Designing a minibinder against an archaeal HIT domain protein

The surface this binder comes to cover belongs to a HIT domain-containing protein from Archaea. It includes a helix bearing acidic, polar and aromatic side chains, part of a strand, and a highly charged stretch near the C-terminus that is dotted with isoleucines.

The target sequence: MMACVVCDKIKEKKALIVYEDVNLIAILPSKPAAVGHIKIMPKQHSSKLEELGDELVQDLFFLANFSSASVFEALQAHGTNIILNESDNHLAIDVIPRKENDGLDFMWKPKQLTPEEMDSVHNSIKDKAFVIGKVEQEQKEPAQEAEPVEAAEEKKEEIIKIPEEEKTNYLIKQLTDKIP

The starting design, a 76-residue minibinder: GMRRLRRLMALRREFRRRAQEVFGRNVFTGILANMRRGRYLFLIVDEDGDVYAIPVRADSPEEAFRRAIRILERYR

Here is the predicted structure of the unmutated complex.
Amino acid sequence: MMACVVCDKIKEKKALIVYEDVNLIAILPSKPAAVGHIKIMPKQHSSKLEELGDELVQDLFFLANFSSASVFEALQAHGTNIILNESDNHLAIDVIPRKENDGLDFMWKPKQLTPEEMDSVHNSIKDKAFVIGKVEQEQKEPAQEAEPVEAAEEKKEEIIKIPEEEKTNYLIKQLTDKIP
Amino acid sequence: GMRRLRRLMALRREFRRRAQEVFGRNVFTGILANMRRGRYLFLIVDEDGDVYAIPVRADSPEEAFRRAIRILERYR
Repeated sequence: MMACVVCDKIKEKKALIVYEDVNLIAILPSKPAAVGHIKIMPKQHSSKLEELGDELVQDLFFLANFSSASVFEALQAHGTNIILNESDNHLAIDVIPRKENDGLDFMWKPKQLTPEEMDSVHNSIKDKAFVIGKVEQEQKEPAQEAEPVEAAEEKKEEIIKIPEEEKTNYLIKQLTDKIP
Repeated sequence: GMRRLRRLMALRREFRRRAQEVFGRNVFTGILANMRRGRYLFLIVDEDGDVYAIPVRADSPEEAFRRAIRILERYR
């Protein structure tokens, strides 16, 4: 008796494969949560994310992100859910496109979190995207490559080191500044 | 499709390799993308926990990776 049903399915290749390389596989599950549901897994058996090497973890999440963008565009979804599932003895990331009235609703009871807990989590996730050496306009310049080369040579700030203060809790700082 | 995913994963691996050449072998790499606006932010975290970012404007994620890789090549 095999200890992992998922490993058996991967070895037998009985699933509809969307992507596969030496370490990773992405399939269309036979019982999807929604049209376009993709399940992404490492081929090696692992039940916990921390059991994987750093490079494999990074590739796993990149594949999840690329898959999410692909189904979002292909199915004109209103959004996607990317869910790390460690509960099935074989780690997986589920990418689930969402649409209005797709029949999915909350299948869990909300947890009670304090405002501080909510802000802490929120800031840990959003700090990096929010204030990274934010500069000029984020507008895209149509088809010009020339001058960036000159500026890049002179300014190695095209690779921007994020200050320690901005790595953490930007929203927490905003909230504390607003405490009466 | 499957061919695009393979191309993107190959570019991702090349980006990581170049980042390792500049920042050390034990780096964590990430990307934030707004594909509608063509804005990408490549993130590199070195083993000391310092975070670096490469803002890129591009018409596709493939082009964005190539630009980020070219930027890294200048820092060798």

Every structure and every verdict on binding here is computed, and none has been measured. Each mutant is made from the incumbent, the best design so far, and compared with it. Mutations are always in the binder, and target residues are identified as such. The starting design has no reliably predicted pose on the target.

What happens with A33->F/E73->R, in the binder's first strand and second helix?

Prediction: Binding is expected to stay about the same. There is still no trustworthy pose from which to read contacts, and the starting design remains the incumbent.

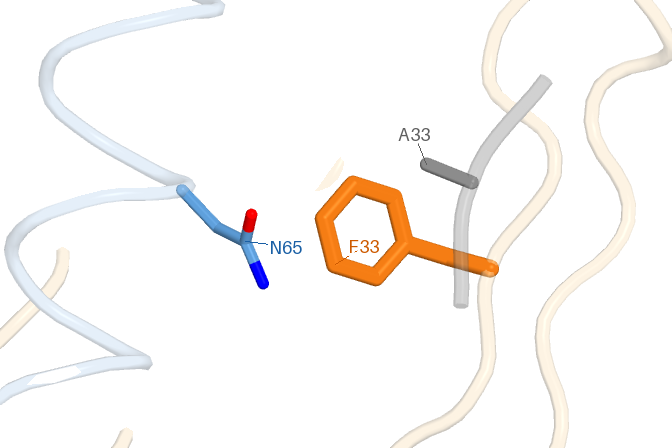
A33->F is shown with target N65, with the old side chain gray, the new one orange and the target's residues blue. These views use one predicted model apiece and draw its polar contacts as dashes; the text goes by what most predictions agree on, which may be fewer bonds.

What about R12->F/R18->F/N34->D/Y75->H, spread over both helices and the first strand?

Prediction: The modelled interface improves greatly, and all four mutations are carried forward. A definite pose appears, in which F12 on the first helix lies against target Q58 and F62, and H75 meets target E158 and I159. F18 and D34 make no lasting contact. An aromatic ring plausibly suits target F62 better than a charged arginine does, but no single mutation can take the credit.

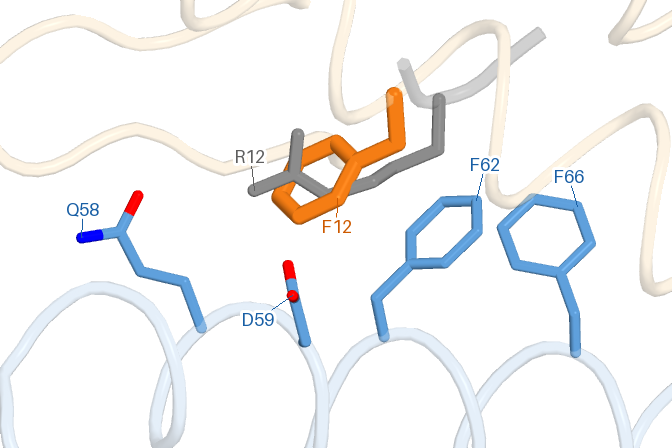
R12->F is shown with target Q58, D59, F62 and F66.

How does Y52->W/H75->Y fare, in the third strand and second helix?

Prediction: Modelled affinity holds level, so the incumbent stays. W52 touches target I159 and K161 just as tyrosine did. Y75 keeps target I159 and hydrogen bonds to target E158. The pose shifts and D50 gains a salt bridge to target K167, yet the new contacts bring no net benefit.

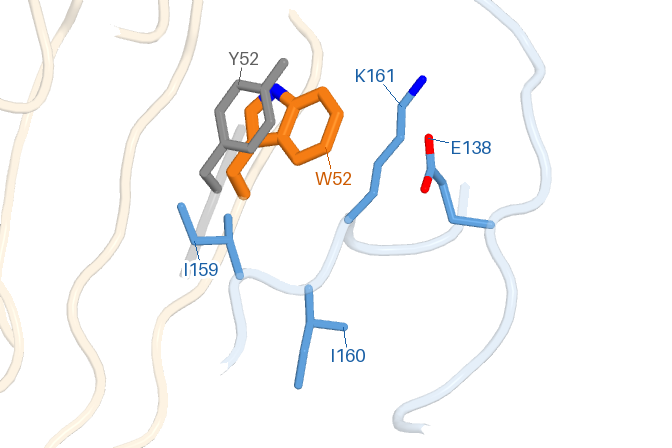
Y52->W is shown with target I159, I160 and K161.

Does it matter if L43->V/I54->V trims the second and third strands?

Prediction: Little change in binding is expected, and neither mutation is kept. Position 43 has no stable target contact in either form, and valine at 54 still reaches target I159 in a shifted pose. The smaller side chains seem sufficient.

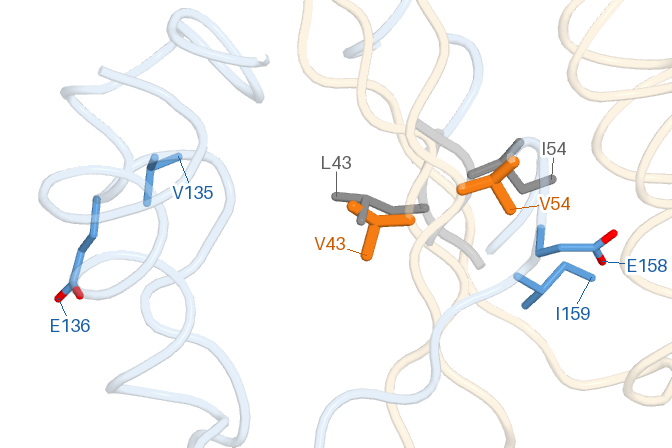
I54->V and L43->V are shown with target V135, E136, E158 and I159.

What follows from R4->E/R16->E/L32->A/L43->F, in the first helix and first two strands?

Prediction: This mutant is a far poorer predicted binder, with no dependable pose. R16 had formed salt bridges with target E55 and D59, which would probably repel a glutamate. R4 only grazed target E73. L32 and L43 had no steady partners on the target, though changing them could disturb the binder's own fold.

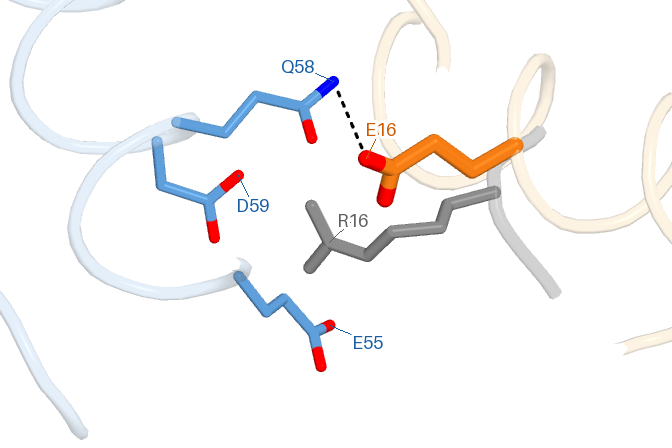
R16->E is shown with target E55, Q58 and D59.

What if I31->V/I71->W shrinks a side chain in the first strand and enlarges one in the second helix?

Prediction: The pair is predicted to strengthen binding, and this mutant becomes the incumbent. V31 touches target F62 and F66, where isoleucine met only the former. W71 keeps target I159 and trades target E158 for E157, hydrogen bonding to its backbone, something an isoleucine side chain cannot do. As the pose shifts, R70 gains a salt bridge to target E157 and R74 loses its own to target E158. Either mutation could be responsible.

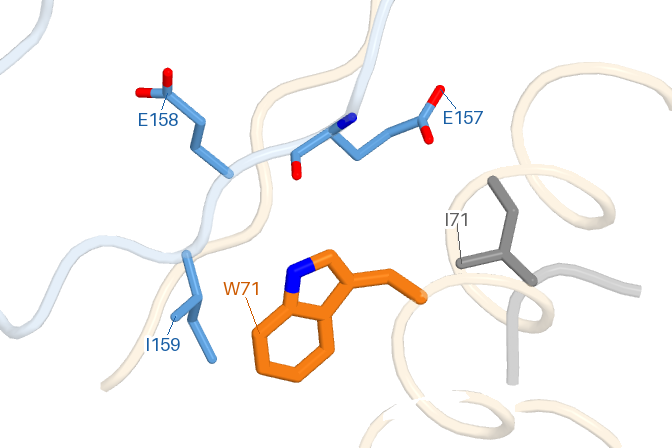
I71->W is shown with target E157, E158 and I159.

Where does L5->M/F12->N/V31->I/Y52->W lead, changing the first helix and two strands?

Prediction: Computed affinity falls sharply. M5 and W52 keep their predecessors' partners, but N12 loses target Q58 and I31 loses target F66. Since W52 was tolerated earlier, suspicion falls more on the reversal at 31 and on the small, polar asparagine, which probably covers target F62 poorly.

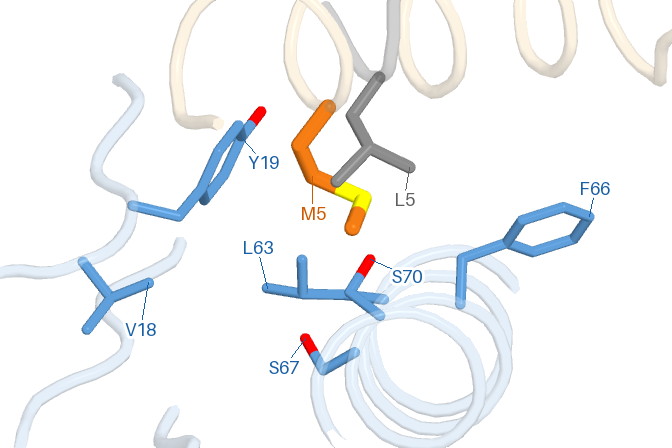
L5->M is shown with target V18, Y19, L63 and F66.

What do the neighboring mutations F28->R/T29->S do in the first strand?

Prediction: They are expected to hurt badly. F28 rested on target V57 and Q58, whereas arginine hydrogen bonds to the backbone of target T176. S29 retains the backbone hydrogen bond with target Q58 but loses threonine's additional bond to it. The pose moves and V31 leaves target F62 and F66, suggesting a loosened strand.

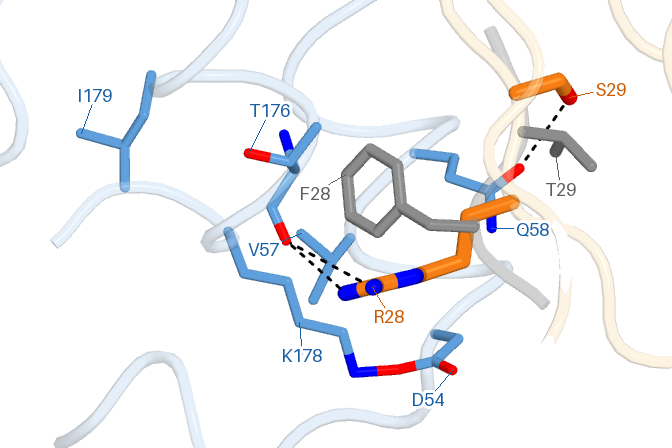
F28->R and T29->S are shown with target V57, Q58 and T176.

And F28->R/A33->F, both in that same strand?

Prediction: The modelled interface deteriorates. R28 finds a salt bridge with target D54 and touches target I179, but gives up target V57 and Q58. A33 had touched target F66, while F33 finds no steady partner in the shifted pose. The new charge pair apparently fails to repay the lost packing.

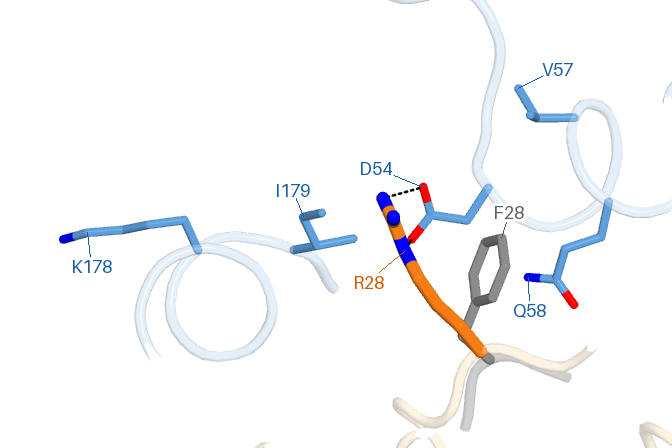
F28->R is shown with target D54, V57, Q58 and I179.

How does Q20->R/F28->R compare, with arginines in the first helix and first strand?

Prediction: Binding is predicted to weaken greatly. R20 turns a hydrogen bond with target E55 into a salt bridge, but R16 loses its bridge to that residue, so one interaction may simply displace another. R28 only brushes target D54 and Q58, and the phenylalanine's packing is gone.

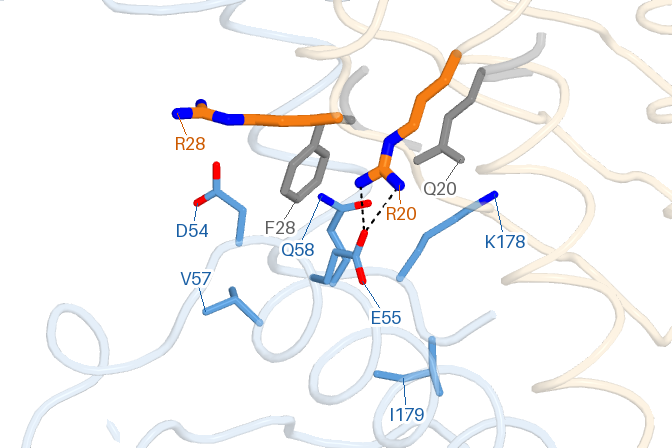
F28->R and Q20->R are shown with target D54, E55, V57 and Q58.

What comes of R6->K/M9->G/F12->E/R16->H, all along the first helix?

Prediction: Expected affinity drops steeply, and no credible pose remains. R6 had touched target Y19, while M9 nestled among target Y19, D59, F62 and L63. Glycine removes that side chain and tends to destabilize helices. E12 puts charge where a ring met target F62, and histidine is a poor substitute in R16's salt bridges. Any of these could contribute.

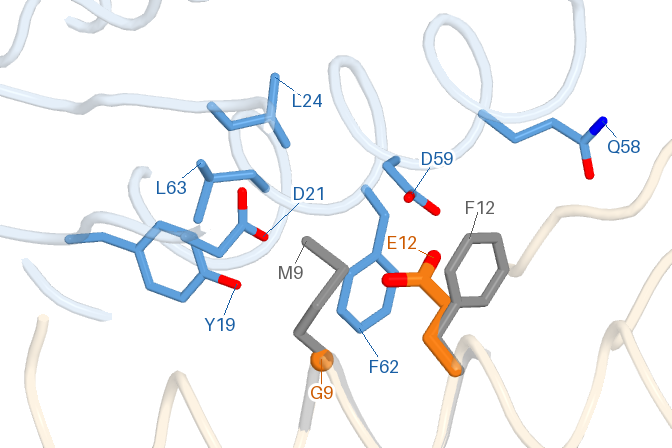
M9->G and F12->E are shown with target Y19, Q58, D59, F62 and L63, the mutant laid onto the earlier design's pose.

What would you expect from F12->L/R13->Q/Q20->E/R74->K, across both helices?

Prediction: This is a much poorer predicted binder, which cannot be placed with confidence. Glutamine removes the charge that paired R13 with target D21 and D59, and E20 puts an acid where Q20 hydrogen bonded to target E55. A worse charge match is a likely cause, perhaps alongside the lost ring at 12. R74 had scarcely reached target E157.

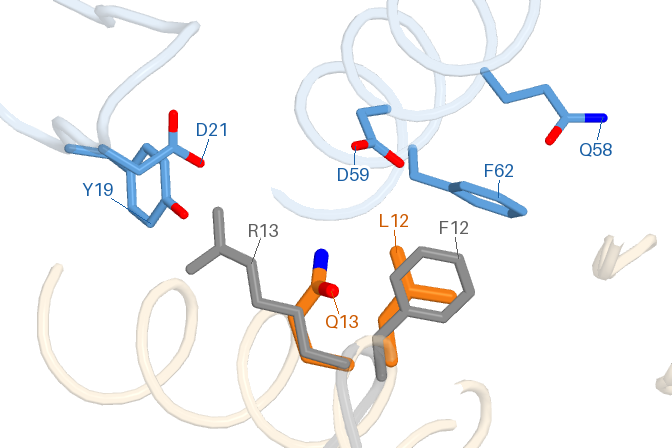
F12->L and R13->Q are shown with target D21, Q58, D59 and F62.

What if D46->Q/R57->V removes charges from the second and third strands?

Prediction: Modelled binding is essentially unchanged, and the incumbent stands. Neither position holds a target contact before or after. Elsewhere V31 loses target F62 and F66, and R70 loses its bridge to target E157, which cautions against blaming those same losses for earlier setbacks.

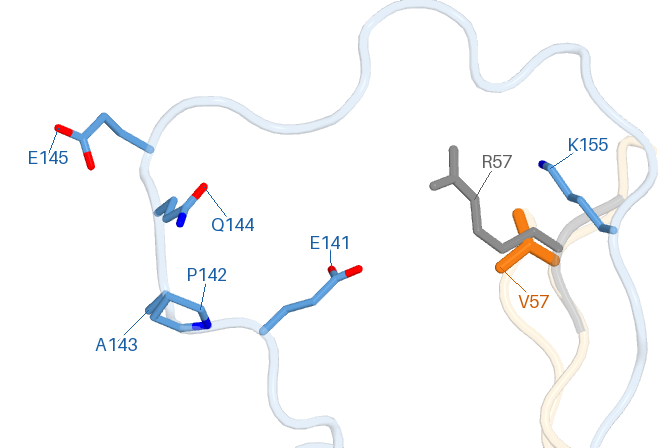
R57->V is shown with target E141, Q144, E145 and K155.

How does A33->F/H75->K turn out, in the first strand and second helix?

Prediction: Computed affinity rises, and both mutations enter the incumbent. Alanine reached only target F66, but F33 spreads across target F62, N65, F66 and A69. Nearby, M35 gains target A69 and S70, although V31 loses target F66. K75 merely grazes target K155, where histidine had no steady contact. The ring is therefore the likelier contributor, though it is not tested alone. Its earlier appearances came without a settled pose or alongside R28, so its value seems to depend on context.

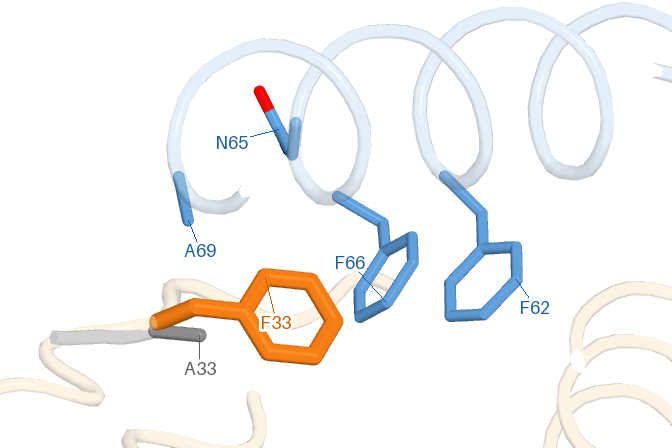
A33->F is shown with target F62, N65, F66 and A69, the old binder laid onto the new pose.

What does F28->R/W71->I do to this incumbent's first strand and second helix?

Prediction: The modelled interface deteriorates severely. F28 had been sitting among target V57, Q58, L175 and I179, and arginine exchanges this largely nonpolar cluster for a salt bridge to target D54. I71 keeps target I159 and swaps target E158 for E157 as the pose shifts. Losing either aromatic side chain may be costly.

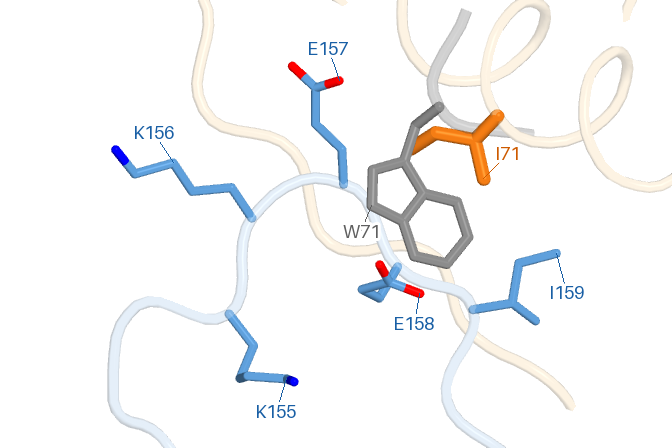
W71->I is shown with target E157, E158 and I159.

What about F28->R/M35->P, in the first strand and the loop after it?

Prediction: The combination is expected to hurt. R28 again leaves the cluster for target D54, and proline loses methionine's contacts with target F66, A69 and S70. Every mutant carrying R28 has fared worse, which suggests a preference for nonpolar packing here, although another mutation always accompanied it.

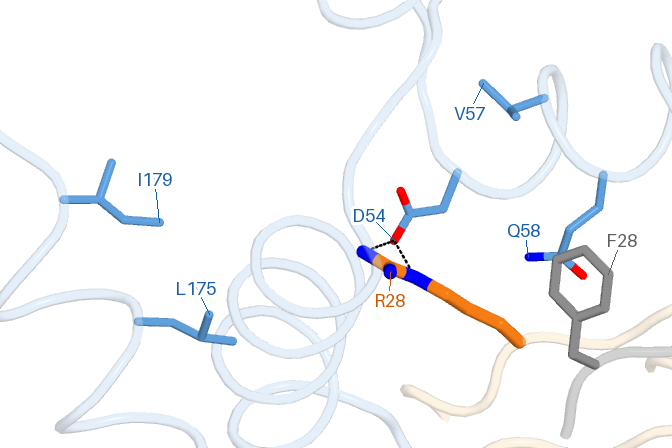
F28->R is shown with target D54, V57, Q58, L175 and I179.

How does M2->E/M35->P fare, pairing that loop mutation with one early in the first helix?

Prediction: Weaker binding is predicted. E2 keeps target Y19 and adds target V18, while P35 retains only target A69. The pose shifts and F33 loses target F62. Short, rigid proline probably cannot follow the surface as methionine does, though the glutamate may share the blame.

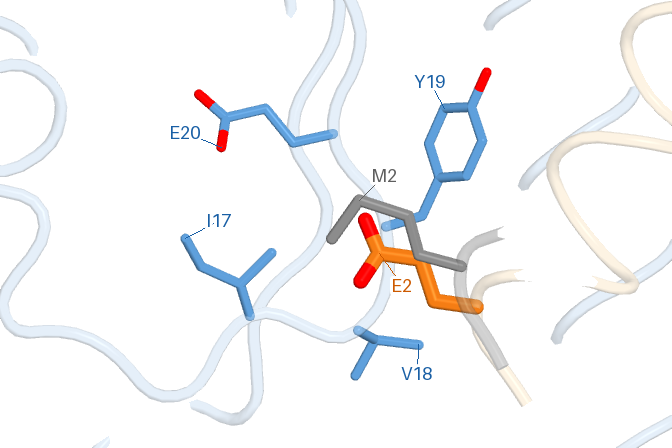
M2->E is shown with target I17, V18, Y19 and E20.

What results from V31->L/R36->N, in the first strand and the following loop?

Prediction: Modelled affinity falls a long way. L31 touches target F66 but lacks V31's backbone hydrogen bond to target N65. R36 lay against target F72 and bonded to its backbone, whereas the shorter asparagine holds no contact. F33 also slips off target F62 and N65, so the strand and loop seem to be displaced together.

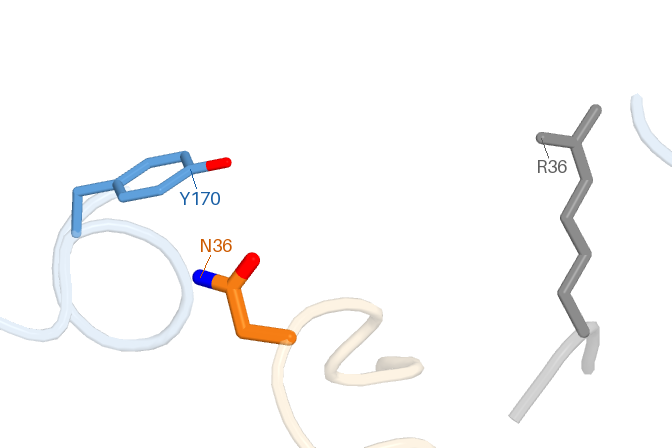
R36->N is shown with target Y170, the old binder laid onto the new pose.

The best design overall carries R12->F/R18->F/I31->V/A33->F/N34->D/I71->W/Y75->K relative to the start. It is a far better predicted binder, with a confidently modelled interface.

Its sequence: GMRRLRRLMALFREFRRFAQEVFGRNVFTGVLFDMRRGRYLFLIVDEDGDVYAIPVRADSPEEAFRRAIRWLERKR

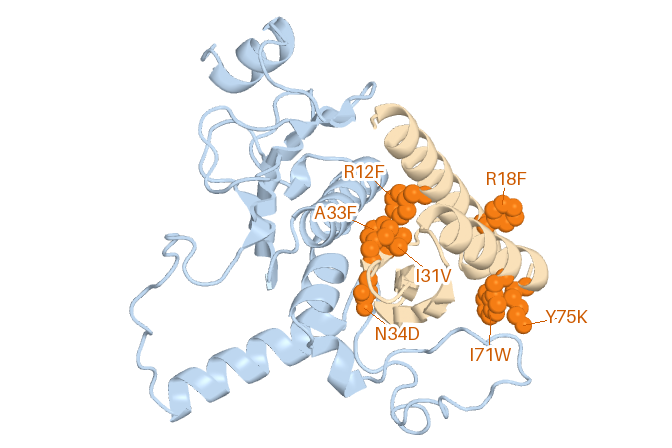
The whole final complex is shown with the target pale blue, the binder pale orange and the side chains that differ from the start as orange spheres.

So what does this target want from a binder? The predictions favor nonpolar cover for target Y19, F62 and F66, supplied by L5, L8, M9 and an aromatic F12 on the binder's first helix. Beside these they favor positive charge, with R13 and R16 facing the acidic patch of target D21, E55 and D59.

Along the first strand and its loop, the predictions favor phenylalanine at 28 against target V57, L175 and I179, another at 33 against target F62 and F66, and a flexible methionine at 35. T29, the backbone of V31 and a long R36 add hydrogen bonds to target Q58, N65 and F72, respectively. In the third strand, V51 and A53 pair backbone to backbone with target I162 and I160, while Y52, I54 and the second helix's bulky W71 gather around target I159, with some latitude at 52 and 54.

Because the mutations came in groups, these preferences are inferences. The predictions argue against acids or lost positive charge opposite the acidic patch, glycine or polar residues on the first helix's nonpolar face, proline at 35, and giving up the packing at 28 for a salt bridge.